# Shaping an antibody interface against ribosomal protein eL22

The starting design is an antibody Fv set against eL22, a protein of the large ribosomal subunit, from Hemiselmis andersenii. All structures and effects described here come from a structural model: they are plausible predictions, but none has been measured.

Target: MPPVKKGAPVKGKAGQKGKKSTLKFYLDCTTAETDSILDVSNFEKYLKENIKVMGKAGNLGDAVVVGKEKSKITVTSEMAFSKRYLKYLAKKYLKKHQMRDFLRVVSTNKSTYELKYYHIEQNDADEDSE

Starting design: VH: QVQLQHSGGGLEQPGGSLRISCAASGFTFSDYSMSWVRQAPGKGLQWVSTISSSGGNTHYADSVRGRFTVSRDTSKNMVYLQMNSLRVEDTALYYCVKDTFLLFFWGQGTLVTVSS VL: DIQMTQSPATLSVSPGETVTLSCRASQSVKILVAWYRHKAGQAPMILVSGASKRESGAPARFSGSGYGTEFTLTITSLQSEDFAVYYCLQELKGRTTFGQGTKVEVK

Here is the predicted structure of the unmutated complex.
């Protein structure tokens, strides 16, 4: 684990005292990018501009780094940052770009969300925490 | 309001070249893909080309690939279609389109006529 | 490219009738289809996206359905402004294809 935690924690998160914690989350856009229905570079830019640090958007400094590894957007944080906050921002982006009815944001592991298409056969129960 | 102002249409001879353009306002231009769609006289709508919001990806209909080039200038809020090696079948009303995946916002179009 | 084939090509009907328009994709486009109404002298108007989502501004008489390769647009109680050409389209892999259109005309 990295040393000394910096900044205030996000609700429901705790860092170890005396050690810096680095959090890394992924937003997997592979299917949407492969189908060219989503511009991942634009999505990355949106996250850079809309993630709030100490209540202010658009100024990430060294606290949060947004990047891209192939078709996955990465969010690396030196301060408390919740995975659910990433889901919230992803849904907001999809709504802005008229994609919310086509794509759902699904957790695939503790650090990763994936953008998946809706199906007629799929139950809307997968969207349990709107 | 989304506004898409066309310019550059006109008459050309087969084999000639023409550049048409579209000035965008009323939205954050750099956030959206832009497309060209055309309609020949008496025909249906035909997609021509798309350019991604970043400008890094371009796509072309088979009928124009290698002859047409789409580009954008984010500093000027402009999208362009460079049309080379024009053919009579390129005669159409050309629409500039804000492309919000399946949800298109259309300009008024500019007429391109190719005839000898 | 994914071909979108519309049927019928022309439909002659009276105001107040209910009609169903069809669109077939040459390969699966999942739910990623939109329907447009195009009246002469006007820009095309979005009616439905995502196969079944009625878009803002589209009258409630329009409904869409479908998945994969088979899609329909239903218009209940046709109004005078509904006599126009209707297009389905898909936009997978950055390549948009329109169907050839269905002309709905007054009988």
């Amino acid at each position: 684990m990295p040393p000394v935690k910096k900044g205030a924690p996000v609700k429901g998160k705790a860092g170890q005292k005396g050690k810096k914690s680095t959090l890394k989350f992924y937003l997997d856009c592979t299917t949407a990018e492969t189908d060219s229905i989503l511009d991942v570079s634009n999505f990355e830019k949106y996250l850079k501009e809309n993630i709030k640090v100490m209540g202010k958007a658009g100024n990430l400094g060294d606290a949060v780094v947004v990047g891209k590894e192939k078709s996955k957007i990465t969010v690396t944080s030196e301060m408390a940052f919740s995975k659910r906050y990433l889901k919230y921002l992803a849904k907001k982006y999809l709504k802005k770009h008229q994609m919310r009815d086509f794509l759902r944001v699904v957790s695939t592991n503790k650090s990763t969300y994936e953008l998946k298409y809706y199906h007629i056969e799929q139950n809307d129960a997968d969207e349990d925490s709107e | 309001q989304v506004q898409l102002q066309h310019s550059g249409g006109g008459l050309e001879q087969p084999g000639g070249s023409l550049r048409i353009s579209c000035a965008a306002s009323g939205f954050t231009f750099s956030d959206y893909s832009m497309s060209w769609v055309r309609q020949a006289p008496g025909k249906g709508l035909q997609w021509v080309s798309t350019i991604s919001s970043s400008g890094g990806n371009t796509h072309y209909a088979d009928s124009v690939r290698g002859r047409f080039t789409v580009s954008r200038d984010t500093s000027k809020n402009m999208v362009y279609l460079q049309m080379n090696s024009l053919r009579v079948e390129d005669t159409a009303l050309y629409y500039c389109v804000k492309d919000t995946f399946l949800l298109f916002f259309w300009g008024q179009g500019t007429l391109v006529t190719v005839s000898s | 490219d994914i071909q979108m084939t519309q049927s019928p090509a022309t439909l002659s009907v009276s105001p107040g009738e209910t009609v169903t328009l069809s669109c077939r994709a040459s390969q699966s486009v999942k739910i990623l289809v939109a329907w447009y109404r195009h009246k002469a002298g006007q820009a095309p108007m979005i009616l439905v996206s995502g196969a079944s989502k009625r878009e803002s501004g589209a009258p409630a008489r329009f409904s869409g359905s479908g998945y994969g390769t088979e899609f329909t647009l239903t218009i209940t109680s046709l109004q005078s402004e509904d006599f126009a050409v209707y297009y389905c389209l898909q936009e997978l892999k950055g390549r948009t294809t329109f169907g050839q259109g269905t002309k709905v005309e007054v009988k």

Residues are numbered sequentially along each chain, not by an antibody convention.

In CDR-H3, heavy-chain F101 lies against target I37, M99 and F102. Heavy-chain L102 and light-chain I31 and L32 also gather around target F102. Polar contacts ring this hydrophobic patch: heavy-chain D31 pairs with target K96, heavy-chain S53 and S54 hydrogen-bond to target D39, light-chain K30 and K93 pair with target D35, and light-chain K53 with target D101.

Each design is compared with the parent sequence, meaning the best one so far.

## Design 1

Heavy-chain F101->L replaces the ring resting on target I37, M99 and F102, while light-chain K93->L replaces a lysine that makes a salt bridge and a backbone hydrogen bond with target D35. The pair is predicted to be tolerated, with no gain, so the parent sequence stays.

Heavy-chain L101 keeps I37 and F102 but loses M99. Light-chain L93 gives up the salt bridge, yet lies against D35 and retains the backbone bond, which needs no particular side chain.

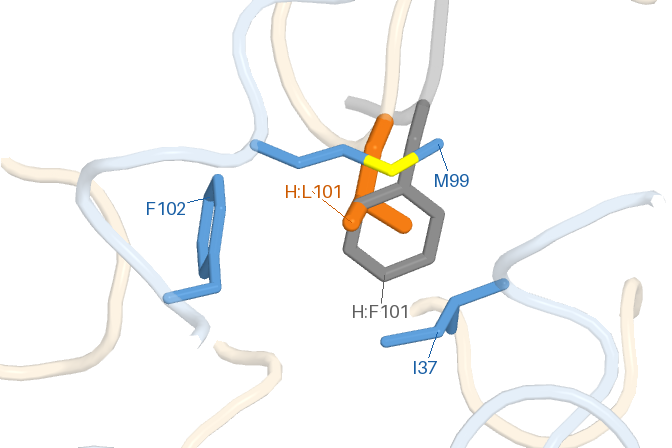
Heavy-chain F101->L beside target I37, M99 and F102, with the old side chain gray, the new one orange and the target's residues blue. Here and below, any dashes link polar atoms that lie close in one sampled model; only those that persist from model to model count as bonds in the text.

## Design 2

Light-chain L32, which contacts target F102 and Y117, is mutated L32->F. With it comes light-chain E91->K, at a glutamate that grazes target D35 and I37. Together they are predicted to be advantageous, and both enter the parent sequence.

F32 now lies against target I37 and Y117, while K91 only brushes I37. The larger ring may fill this hydrophobic surface better, and removing an acid near D35 may ease repulsion. Either could account for the gain.

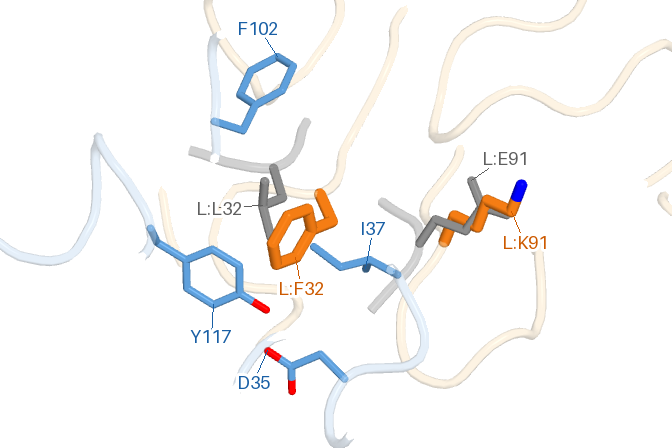
Light-chain L32->F and E91->K with target D35, I37, F102 and Y117.

## Design 3

Heavy-chain F101->D puts an acid where the ring currently meets target I37 and F102. Light-chain I31->P alters a residue now only skimming target F102 and I120. This design is predicted to be severely damaging and is discarded.

Heavy-chain D101 touches only target M99, and P31 stays marginal. A carboxylate among hydrophobic residues sheds water without finding a charged partner, which is the likely cost, though proline could also strain CDR-L1.

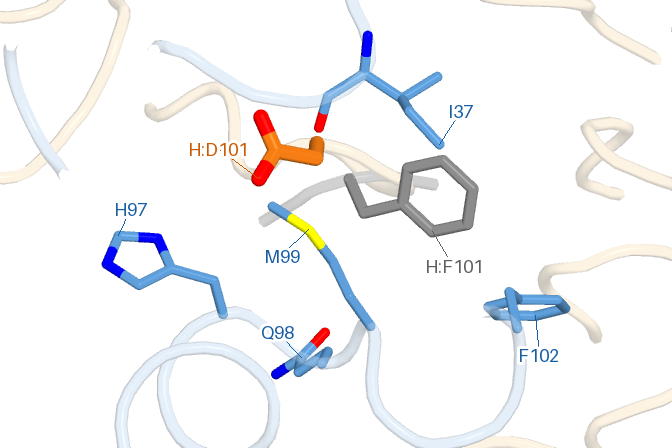
Heavy-chain F101->D with target I37, H97, Q98, M99 and F102.

## Design 4

Both mutations are in the light chain: I31->L, at the fringe of target F102 and I120, and G50->E, at a glycine just within reach of F102. The prediction is that they are damaging, and neither is kept.

L31 makes no lasting contact. E50 reaches target F102 but also presses against target D101, so repulsion between the two acids is a plausible cause.

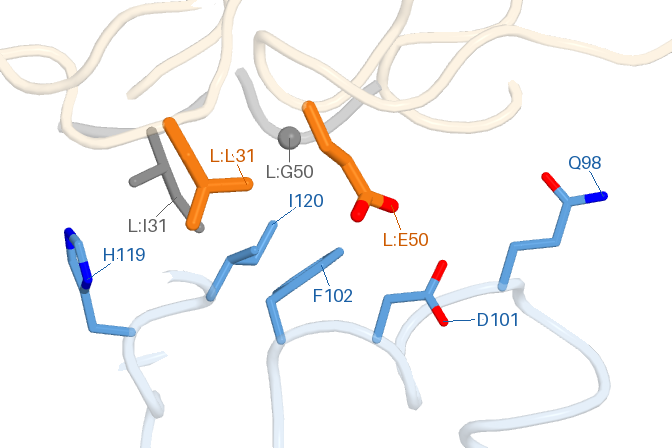
Light-chain G50->E and I31->L near target D101, F102 and I120.

## Design 5

Heavy-chain F101->L, at the contact with target I37 and F102, is now paired with light-chain G50->F, beside F102. The combination is predicted to be damaging, leaving the parent sequence unchanged.

L101 retains both partners and F50 settles against F102, but heavy-chain D31 and Y32 lose their packing with target K96 and H97. Added bulk may shift the Fv, although the smaller side chain at 101 could equally be responsible.

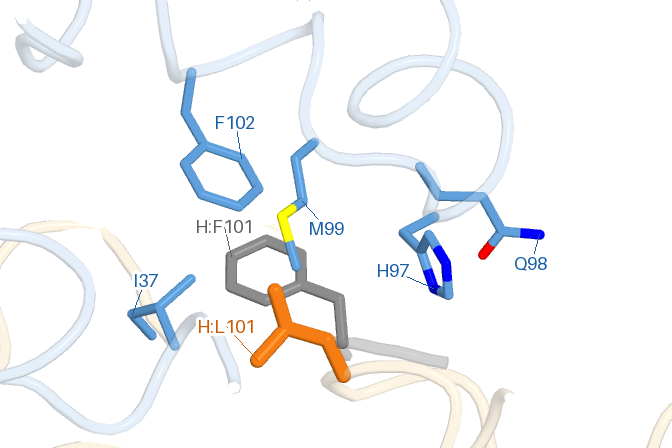
Heavy-chain F101->L with target I37, M99 and F102.

## Design 6

In the heavy chain, S30->E changes a serine that grazes target K45, and T100->Y changes a threonine lying on target H97 and Q98. A damaging effect is predicted, and both are dropped.

E30 forms no salt bridge with K45. Y100 keeps the old contacts, adds target K96 and hydrogen-bonds to its backbone, but heavy-chain D31 and Y32 again lose packing on K96 and H97. The tyrosine may be gaining contacts at its neighbours' expense.

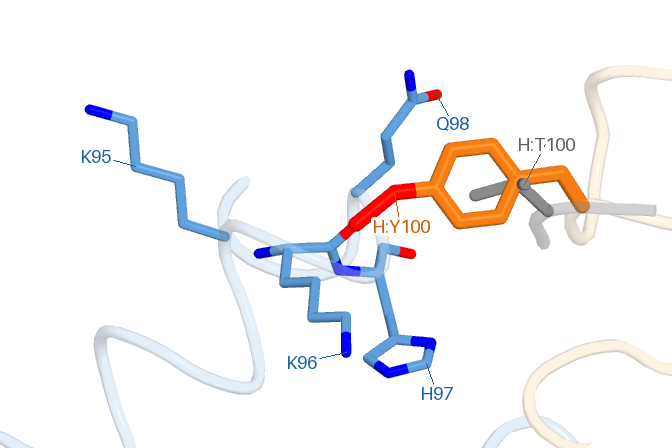
Heavy-chain T100->Y against target K96, H97 and Q98.

## Design 7

Heavy-chain D31->N neutralizes an aspartate that forms a salt bridge with target K96 and also sits near target E49. Light-chain I31->M accompanies it, at the edge of target F102 and I120. These mutations are predicted to be damaging and are not retained.

Heavy-chain N31 makes only glancing contacts, whereas light-chain M31 gains packing on target F102 and Y117. The lost salt bridge is the more obvious suspect, suggesting that an acid is useful here despite E49.

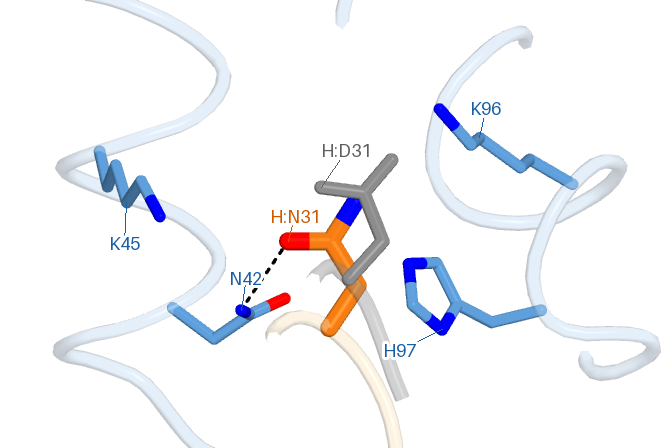
Heavy-chain D31->N with target N42, K45, K96 and H97.

## Design 8

Heavy-chain F101->L is made alone, at the ring touching target I37 and F102. By itself it is predicted to be damaging, so phenylalanine stays.

Leucine reaches the same two residues, but heavy-chain Y32 loses target H97. The ring probably fills the space more completely. This mutation could therefore explain design 5 without any harm from light-chain F50. Its tolerance in design 1 came with a different parent sequence and a second mutation.

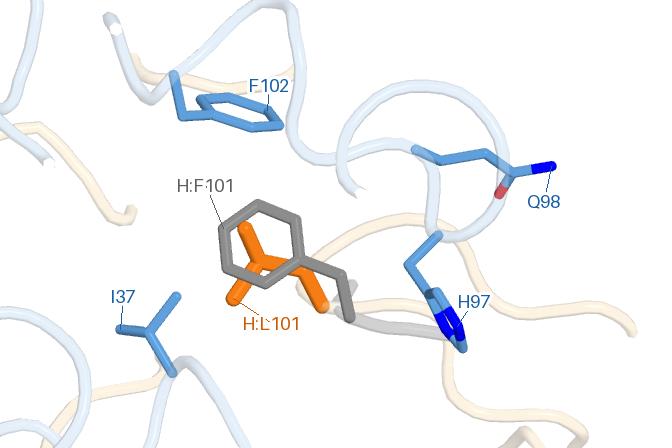
Heavy-chain F101->L with target I37, H97, Q98 and F102.

## Design 9

Two aromatic residues shrink: heavy-chain Y32->T, where tyrosine rests on target H97, and light-chain F32->V, where phenylalanine spans target I37 and Y117. The result is predicted to be damaging, and the parent sequence keeps both rings.

T32 has no persistent partner, and V32 holds Y117 but loses I37. The short, branched side chains seem to lack the reach, though their separate costs are unknown.

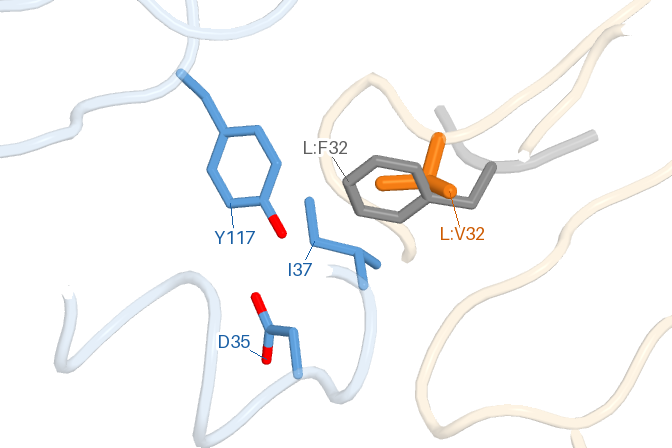
Light-chain F32->V with target D35, I37 and Y117.

## Design 10

The only mutation is light-chain I31->N, at the isoleucine that skims target F102 and I120. It is predicted to be advantageous and is carried forward.

N31 sits against target F102. Elsewhere, heavy-chain L102 also engages F102, light-chain K30 regains target Y117, and heavy-chain D31 adds a salt bridge to target K45. A compact polar residue may suit this rim position and let its neighbours settle. Proline, leucine and methionine were only tried alongside other mutations, so the comparison is loose.

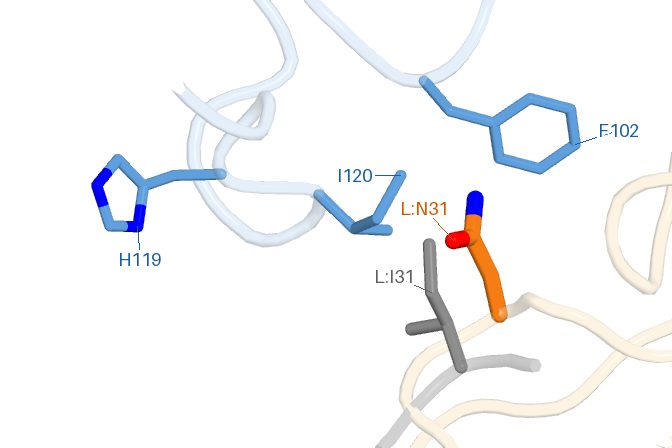
Light-chain I31->N near target F102, H119 and I120.

## Design 11

Heavy-chain F101->V and L102->W redistribute bulk in CDR-H3. In the parent sequence, heavy-chain F101 touches target I37, M99 and F102, and L102 touches target F102. The predicted effect is severely damaging, and the design is set aside.

V101 loses I37, while W102 finds no additional partner. Heavy-chain D31 also loses its bonds to target N42 and K45. Extra bulk at 102 apparently cannot replace the ring at 101, and may itself disturb the fit.

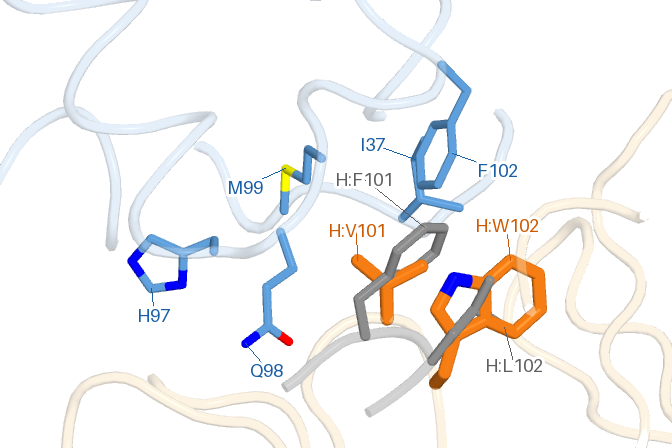
Heavy-chain F101->V and L102->W with target I37, M99 and F102.

## Design 12

Heavy-chain S54->D changes a serine that by now has no stable target contact, and light-chain L92->S shortens a leucine lying against target D35. The pair is predicted to be advantageous, and both join the parent sequence.

D54 merely brushes target S41, and S92 only just reaches D35. Serine may leave that acid better hydrated, but the contacts do not explain the gain.

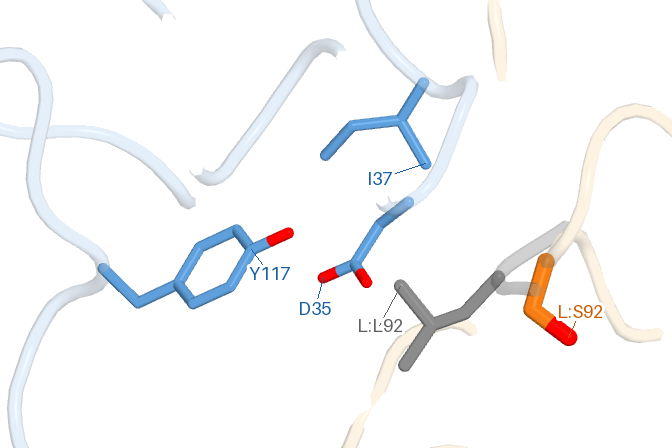
Light-chain L92->S with target D35, I37 and Y117.

## Design 13

In CDR-H2, heavy-chain S53->F replaces a serine hydrogen-bonded to target N42, and heavy-chain N57->R lengthens a residue with no regular partner. This design is predicted to be advantageous and becomes the parent sequence.

F53 spreads across target D39, S41, N42 and K45, while R57 grazes target E33. Even polar residues offer backbone and methylene groups for a ring to cover, and that broad contact may outweigh one hydrogen bond. The arginine could add weak attraction.

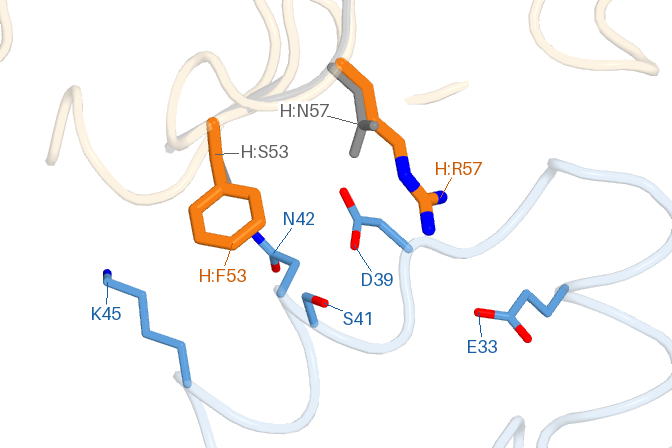
Heavy-chain S53->F and N57->R with target E33, D39, S41, N42 and K45.

## Design 14

Light-chain N31->S trims the residue resting on target F102, and light-chain S92->F enlarges the one skirting target D35. The two are predicted to be tolerated, without benefit, and are not adopted.

S31 largely withdraws from F102, while F92 lies against D35. The effects may cancel, or both may be small. Since a bulky residue is accommodated at 92, the gain in design 12 cannot simply be assigned to making it smaller.

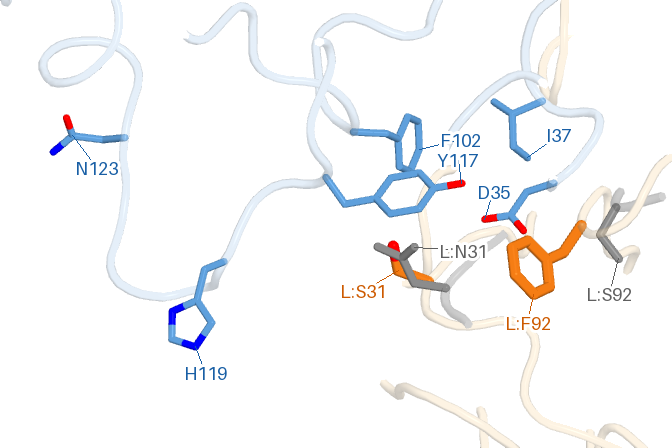
Light-chain N31->S and S92->F near target D35, I37, F102 and Y117.

## Design 15

Heavy-chain S52->A and R57->G pare back residues that lightly touch target D39 and E33, respectively. The prediction is neutral, so the parent sequence stands.

A52 still grazes D39, and G57 has no sustained contact. The arginine appears dispensable, which points to heavy-chain F53 as the likelier source of the gain in design 13, although it was never tried alone.

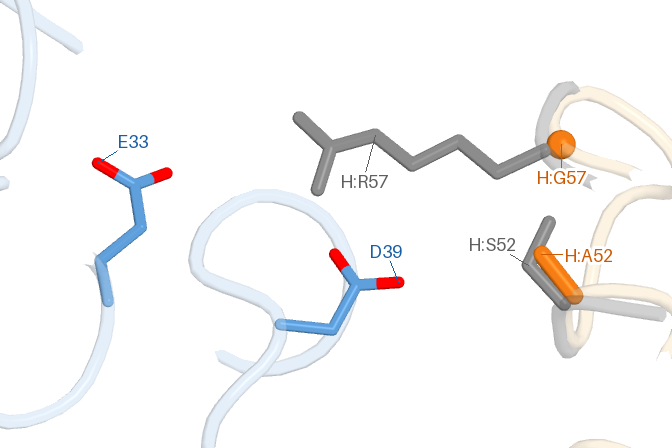
Heavy-chain R57->G and S52->A with target E33 and D39.

## The final design

The best sequence is design 13, predicted to be far better than the start, with a confidently modelled interface. It carries heavy-chain S53->F, S54->D and N57->R, and light-chain I31->N, L32->F, E91->K and L92->S.

Final design: VH: QVQLQHSGGGLEQPGGSLRISCAASGFTFSDYSMSWVRQAPGKGLQWVSTISFDGGRTHYADSVRGRFTVSRDTSKNMVYLQMNSLRVEDTALYYCVKDTFLLFFWGQGTLVTVSS VL: DIQMTQSPATLSVSPGETVTLSCRASQSVKNFVAWYRHKAGQAPMILVSGASKRESGAPARFSGSGYGTEFTLTITSLQSEDFAVYYCLQKSKGRTTFGQGTKVEVK

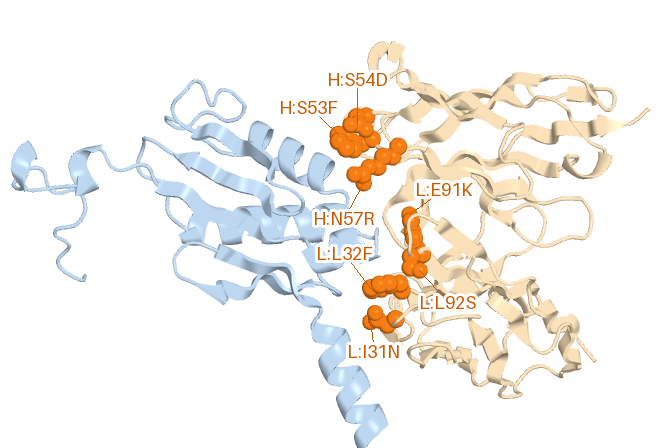
The whole final complex, with the target pale blue, the binder pale orange and side chains that differ from the start as orange spheres.

## What this target wants

The predictions favor aromatic coverage of the target's hydrophobic patch, with heavy-chain F101 on I37 and F102, and light-chain F32 on I37, F102 and Y117. At the rim, light-chain 31 does best with asparagine. Heavy-chain Y32 appears useful against target H97, as does heavy-chain F53 across target D39, S41, N42 and K45.

Around these rings, the favored designs keep complementary charges: heavy-chain D31 faces target K45 and K96, while light-chain K30 and K53, never varied, face target D35 and D101. Heavy-chain 52 and 57 and light-chain 92 and 93 look more permissive.

The predictions argue most consistently against shrinking heavy-chain F101 or making it acidic. On evidence from paired mutations, they also disfavor neutralizing heavy-chain D31, placing an acid at light-chain 50 beside target D101, and putting large rings at heavy-chain 100 or 102.